The target is acylphosphatase.

Target sequence: MSRILKSVDYEVFGRVQGVCFRMYTEDKARKVGVVGWVKNTRQGTVTGQVQGPEEKVNEMKAWLTSVGSPSSRIDRTNFSNEKEISKLEFSGFITRY

Starting minibinder sequence: MSEEEFEELLERTHDKIPRFLYKYKDQLGMSDKEFAKLMEKIYPEMKKFFAENRELIEKLAEQQ

Folding the sequences together gives this model.
């Protein structure tokens, strides 16, 4: 009956800053139905966390790996700390700075 | 302010521009790709402006 909830951390490498990646990530996350956050790093990457039902997290992972914002170029995406969780740790999807 | 605080201010400010303008994208006759390319041109100019005008930027931030 209950859906499995997952949490995953991510870091996206490529030409991913200055291309509205954070805005489009928030938009995609809200449409998919996941929570978490996204941030630009000083190293030129985009990082964050995604949490939600497993199938929704998988959809978000695919987007973060292969699609991204319209003018971005994703070279690779690392996922880490992927685990089952008992409850969501965030109430929405936000940009951090 | 610290370097970290200054960088955060830049990132907050830059994030606001595309979010505001996106609401009008269709009225401007732009596709998502065209819009993103336009915003891409703005980012390095904002970074340069912030770096070159640090004292002014910090003074203006104090007034908010």
């Amino acid at each position: 009956m209950s859906r499995i909830l997952k949490s995953v951390d991510y870091e996206v490498f490529g030409r991913v800053q200055g291309v509205c990646f954070r805005m489009y990530t928030e938009d995609k996350a809200r449409k998919v139905g996941v929570v978490g956050w996204v941030k630009n790093t000083r190293q030129g990457t985009v990082t964050g966390q995604v949490q939600g039902p497993e199938e929704k997290v998988n959809e978000m992972k695919a987007w973060l790996t292969s699609v991204g914002s319209p003018s971005s170029r994703i070279d690779r995406t690392n996922f880490s700390n992927e685990k089952e969780i008992s409850k969501l740790e965030f109430s929405g999807f936000i940009t951090r700075y | 302010m610290s370097e970290e605080e200054f960088e955060e201010l830049l990132e907050r400010t830059h994030d606001k521009i595309p979010r505001f303008l996106y609401k009008y994208k269709d009225q401007l006759g732009m596709s998502d790709k065209e819009f993103a390319k336009l915003m891409e041109k703005i980012y390095p100019e904002m970074k340069k402006f912030f770096a070159e005008n640090r004292e002014l930027i910090e003074k203006l931030a104090e007034q908010q």

Every structure here is a prediction, and every binding outcome is inferred from those predictions rather than measured.

Q: What happens when binder Glu11, in the first helix, is changed to Asp?

A: The mutation is predicted to boost binding, and Asp11 enters the working design. Both acids form a salt bridge with target Arg22 and a hydrogen bond with target Asn40, while binder Tyr43 loses its packing against target Gln17. These contacts do not explain the gain, though a shorter side chain may be easier to hold in place.

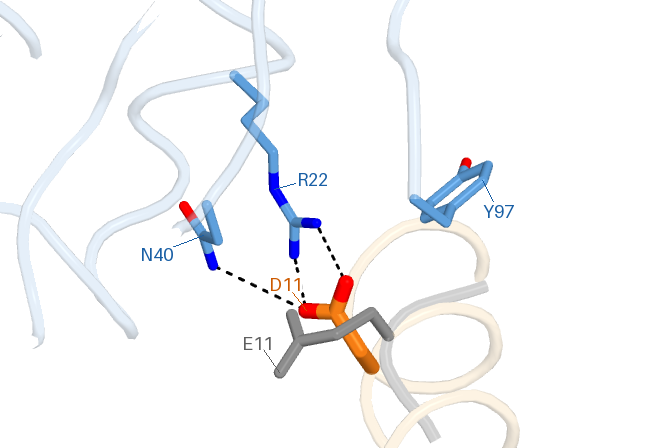
Glu11 to Asp, with the old side chain in gray, the new one in orange, and target Arg22, Asn40 and Tyr97 in blue. Only one of the repeated predictions is pictured each time, with dashes for its possible hydrogen bonds; the text counts only contacts that most of the models share.

Q: How does Arg19 to Thr, further along the same helix, fare?

A: It scores far below the working design. Arginine lies against target Met23, pairs with target Glu26 and hydrogen bonds to target Thr95, whereas threonine only grazes the methionine. New contacts elsewhere, including binder Phe35 against target Met23, apparently cannot make up the loss.

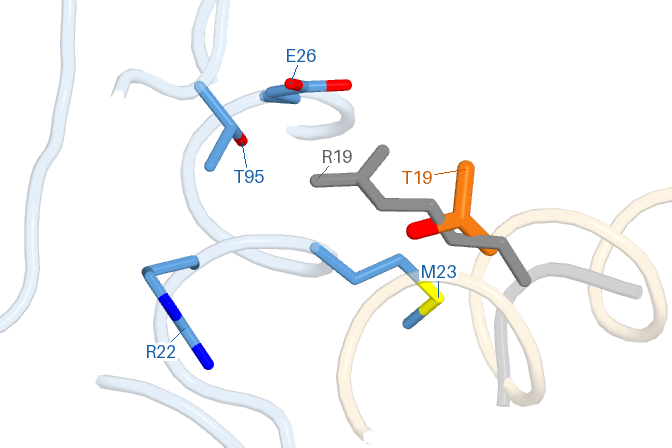
Arg19 to Thr, with target Arg22, Met23, Glu26 and Thr95.

Q: In the binder's second helix, what comes of Glu40 to Tyr?

A: This step is predicted to be neutral, so Glu40 stays. The salt bridge to target Arg15 disappears, but tyrosine rests against target Arg15, Gly18 and Val19, and its backbone hydrogen bonds to that of Gly18. The new contacts may roughly repay the lost charge pair.

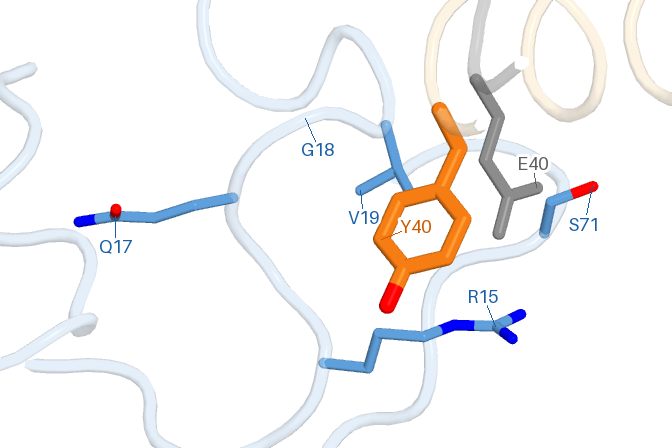
Glu40 to Tyr, with target Arg15, Gly18 and Val19 among the residues drawn.

Q: What about Glu4 to Val, near the start of the binder's first helix?

A: The variant scores about level with the working design and is not kept. Either side chain merely brushes target Arg42, so there seems to be little at stake.

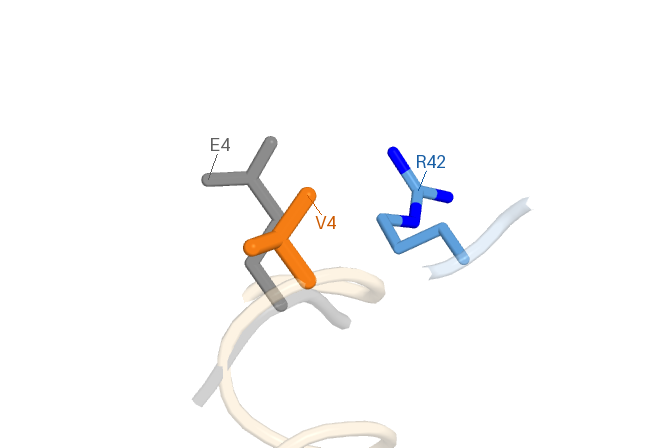
Glu4 to Val, beside target Arg42.

Q: Suppose binder Ala36, in the second helix, is changed to Trp. What follows?

A: The mutation is predicted to be strongly deleterious. Alanine sits against target Pro70, and with tryptophan the binder can no longer be placed on the target with confidence. The large indole ring probably does not fit the space.

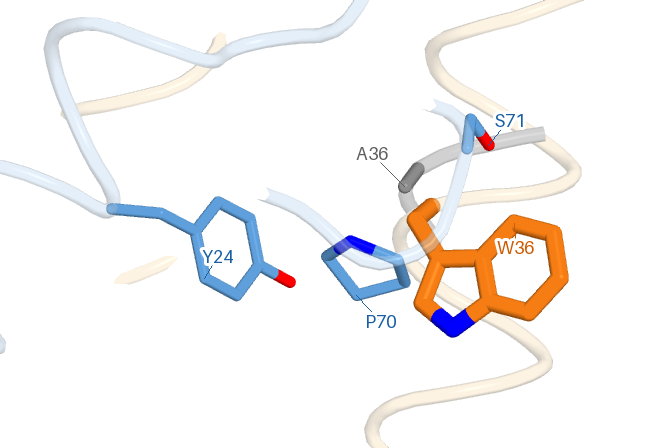
Ala36 to Trp, with target Tyr24, Pro70 and Ser71.

Q: Back in the first helix, what does Arg19 to Ala do?

A: It is predicted to diminish binding sharply, and Arg19 remains. No reliable bound arrangement emerges. Taken with the threonine result, this suggests that the binder relies on a long, positive side chain here to reach target Met23, Glu26 and Thr95.

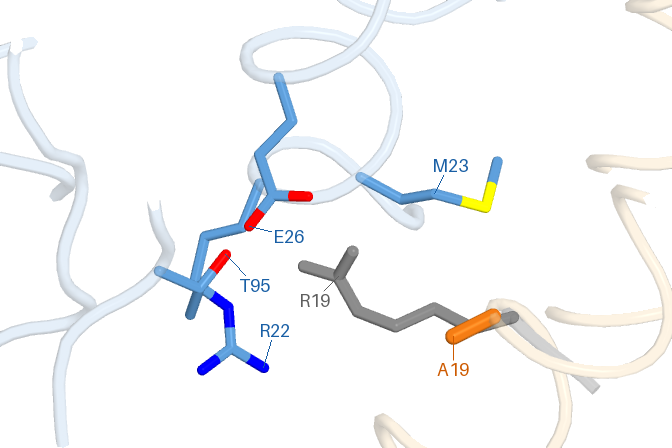
Arg19 to Ala, with target Arg22, Met23, Glu26 and Thr95.

Q: One turn earlier in that helix, what is the effect of Lys16 to Gln?

A: The prediction is neutral, and the working design keeps Lys16. Lysine hardly meets target Tyr97, while glutamine hydrogen bonds to it. Such a bond may gain little if it simply replaces bonds to water.

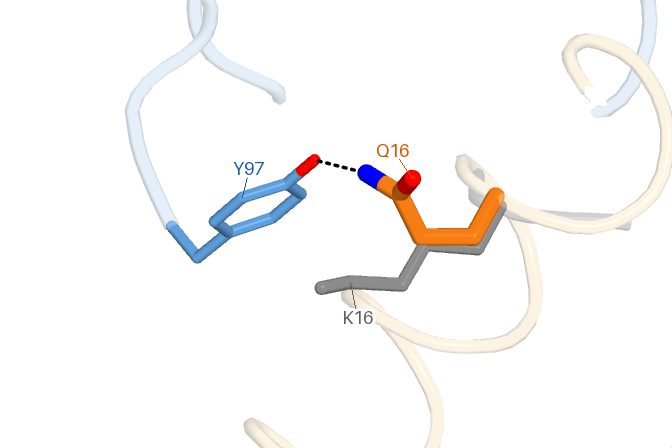
Lys16 to Gln, beside target Tyr97.

Q: How does the binder respond to Lys33 to Leu in its second helix?

A: The variant scores above the working design, and Leu33 is carried forward. Where lysine only skims target Pro70 and Ser71, leucine settles against both. A proline ring offers a nonpolar surface, which likely suits a branched hydrocarbon better than a flexible, charged chain.

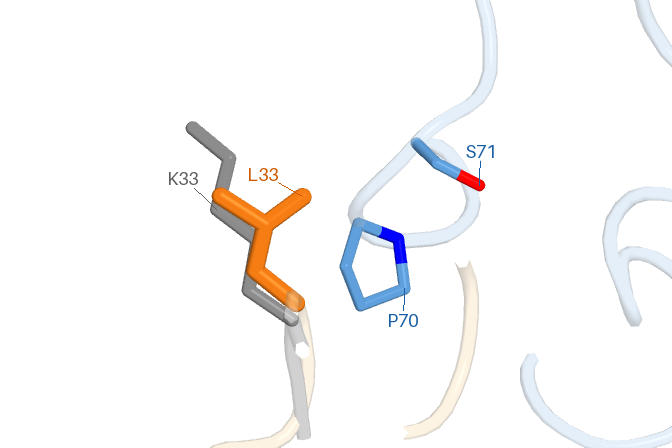
Lys33 to Leu, with target Pro70 and Ser71.

Q: A turn further on, what happens with Ala36 to Val?

A: This mutation is predicted to be beneficial and joins the working design. Alanine by now makes only glancing contact with target Pro70 and Ser71. Valine nestles among target Val19, Cys20, Tyr24 and Pro70, although binder Tyr22 loses contact with target Tyr24. The site seems to be a small hollow that alanine underfills and tryptophan overflows.

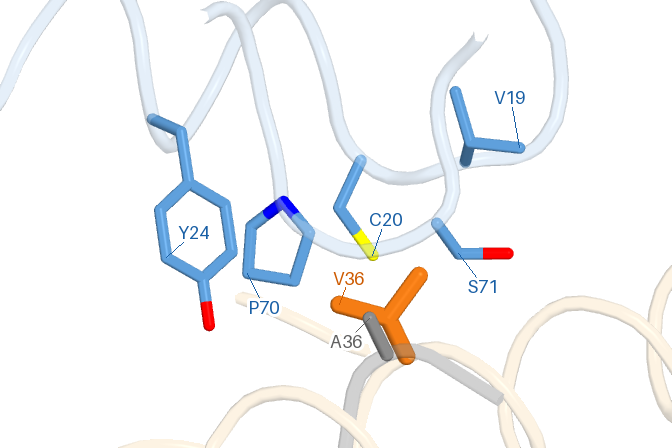
Ala36 to Val, with target Val19, Cys20, Tyr24, Pro70 and Ser71.

Q: What does Asp32 to Tyr, early in the second helix, bring?

A: It scores far below the working design. Aspartate both touches target Tyr24 and hydrogen bonds to it, and the variant yields no trustworthy model of the complex. The cause could be the lost bond, the added bulk or both.

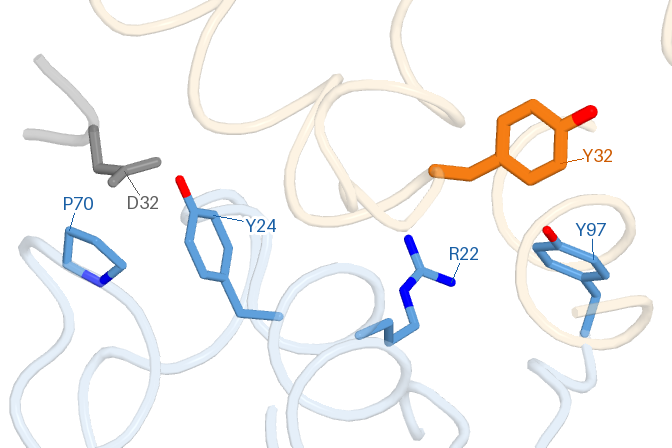
Asp32 to Tyr, laid onto the earlier design's pose, with target Arg22, Tyr24, Pro70 and Tyr97.

Q: In the first helix, how does Asp11 to Asn turn out?

A: It is predicted to diminish binding greatly, so Asp11 stays. Asparagine hydrogen bonds to target Asn40 but cannot keep the salt bridge to target Arg22, and among other shifts binder Asp15 stops resting against that arginine. Since asparagine is nearly the same size as aspartate, and glutamate also makes the bridge, negative charge appears to be what counts.

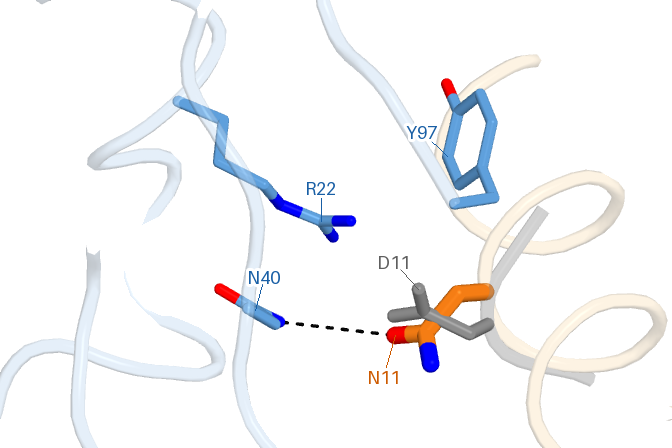
Asp11 to Asn, with target Arg22, Asn40 and Tyr97.

Q: Returning to the second helix, what of Asp32 to Trp?

A: This step is predicted to be highly deleterious. As with tyrosine, the binder's placement becomes uncertain, leaving no new contacts to interpret. A bulky ring looks like a poor substitute for the small acid that bonds to target Tyr24.

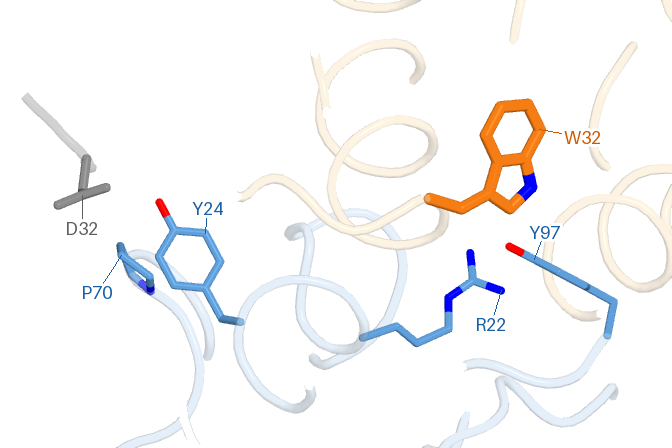
Asp32 to Trp, overlaid on the earlier design's pose, with target Arg22, Tyr24, Pro70 and Tyr97.

Q: What follows from Pro18 to Ala, within the binder's first helix?

A: The mutation is predicted to boost binding, and Ala18 is adopted. Proline presses on target Cys20, while alanine only lightly meets target Cys20 and Met23. Binder Phe35 gains packing against target Met23, but binder Glu7 loses its salt bridge to target Arg42, and binder His14 its contact with target Gly18. The contacts give no clear explanation. Proline lacks the backbone NH that helices use for hydrogen bonding, so alanine may help by making the helix more regular.

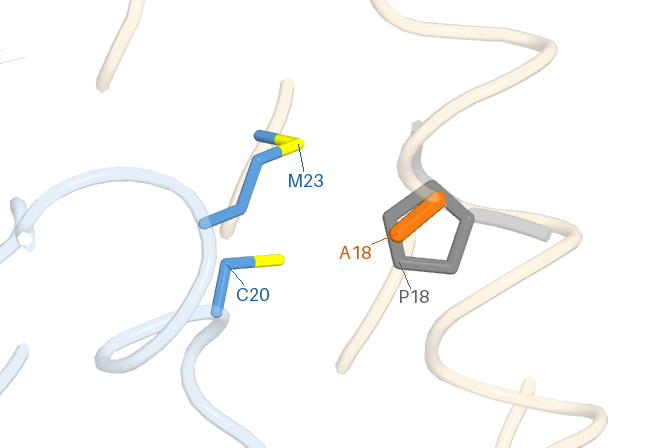
Pro18 to Ala, with target Cys20 and Met23.

Q: Near the start of that helix, how does Glu4 to Ile compare?

A: It scores about the same as the working design, which retains Glu4. Glutamate now lies against target Arg42 and forms a salt bridge with it, and isoleucine preserves only the packing. That charge pair therefore seems to contribute little.

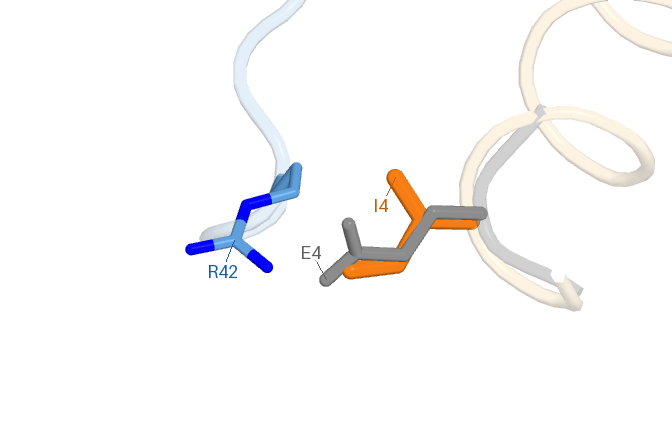
Glu4 to Ile, beside target Arg42.

Q: What is the result of Glu40 to Ser in the second helix?

A: The variant scores below the working design and is set aside. Glutamate pairs with target Arg15, leans on target Val19 and hydrogen bonds to target Ser71. Serine trades these for a hydrogen bond to the backbone of target Gly18, and among other changes binder Val36 loses contact with target Cys20. Because tyrosine is tolerated without the salt bridge, reach and packing may matter more here than charge.

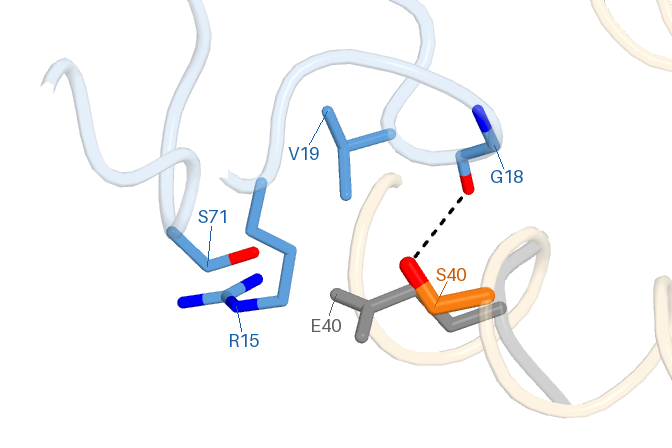
Glu40 to Ser, with target Arg15, Gly18, Val19 and Ser71.

Q: What happens when binder Glu7, in the first helix, is shortened to Asp?

A: The mutation is predicted to be neutral and is not taken up. Neither acid holds a lasting contact with the target at this stage, which is probably why length makes little difference.

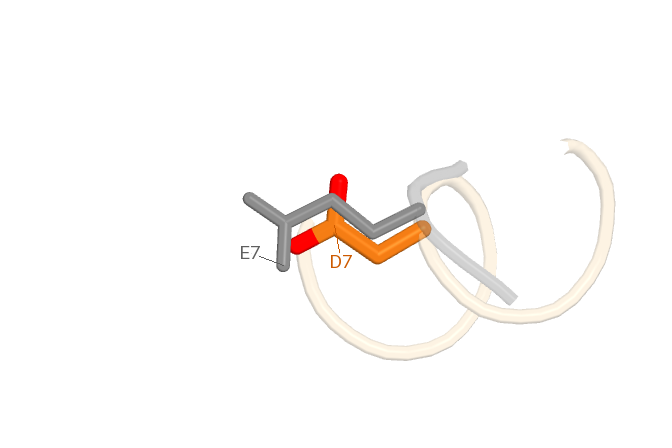
Glu7 to Asp, with no target residue close enough to be drawn.

Q: How does Asp32 to Ala, in the second helix, fare?

A: It is predicted to be deleterious, though less so than the aromatic replacements, and Asp32 stays. Alanine touches target Pro70 but gives up the hydrogen bond and packing with target Tyr24. Binder Lys37 also comes close to the like charge of target Arg15. Together, the mutations at this position suggest that losing the aspartate has a cost and that bulk adds to it.

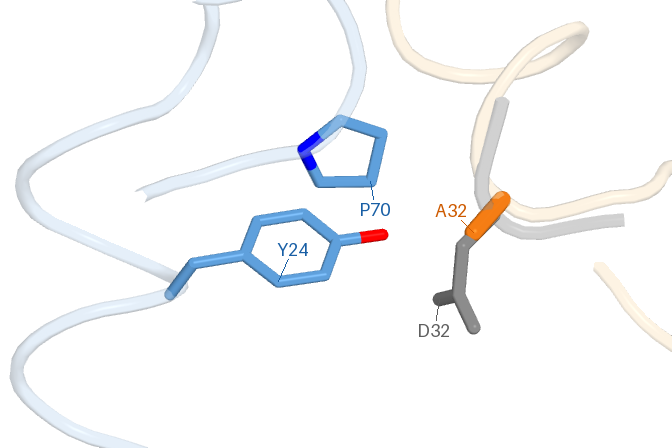
Asp32 to Ala, with target Tyr24 and Pro70.

The best design combines Glu11 to Asp, Pro18 to Ala, Lys33 to Leu and Ala36 to Val. It scores far above the starting design, and its interface is predicted with confidence.

Final sequence: MSEEEFEELLDRTHDKIARFLYKYKDQLGMSDLEFVKLMEKIYPEMKKFFAENRELIEKLAEQQ

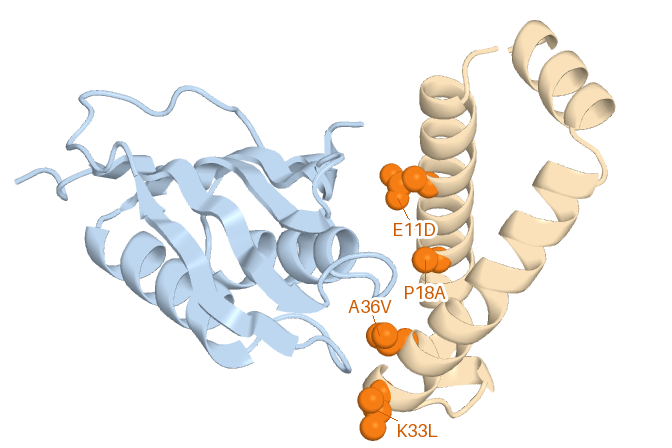
The whole final complex, with the target in pale blue, the binder in pale orange and the side chains that differ from the start as orange spheres.

On the binder's first helix, the predictions favor an acid at position 11, preferably Asp, to meet target Arg22 and Asn40, and Arg at 19 to span target Met23, Glu26 and Thr95. They also prefer Ala to Pro at 18. Binder Arg12 and Asp15 contact target Tyr97, and binder Tyr22 lies against target Met23 and Tyr24, but their importance is untested.

On the second helix, they favor Asp at 32 for target Tyr24, Leu at 33 against target Pro70 and Ser71, and a compact nonpolar residue such as Val at 36, among target Val19, Cys20, Tyr24 and Pro70. Position 40 does best with a side chain long enough to reach target Arg15 and Val19, as Glu and Tyr do.

The predictions argue against removing the charge at 11, shortening the side chain at 19 or 40, giving up Asp at 32, and placing large aromatic rings at 32 or 36. The mutations tried at binder positions 4, 7 and 16 make little predicted difference.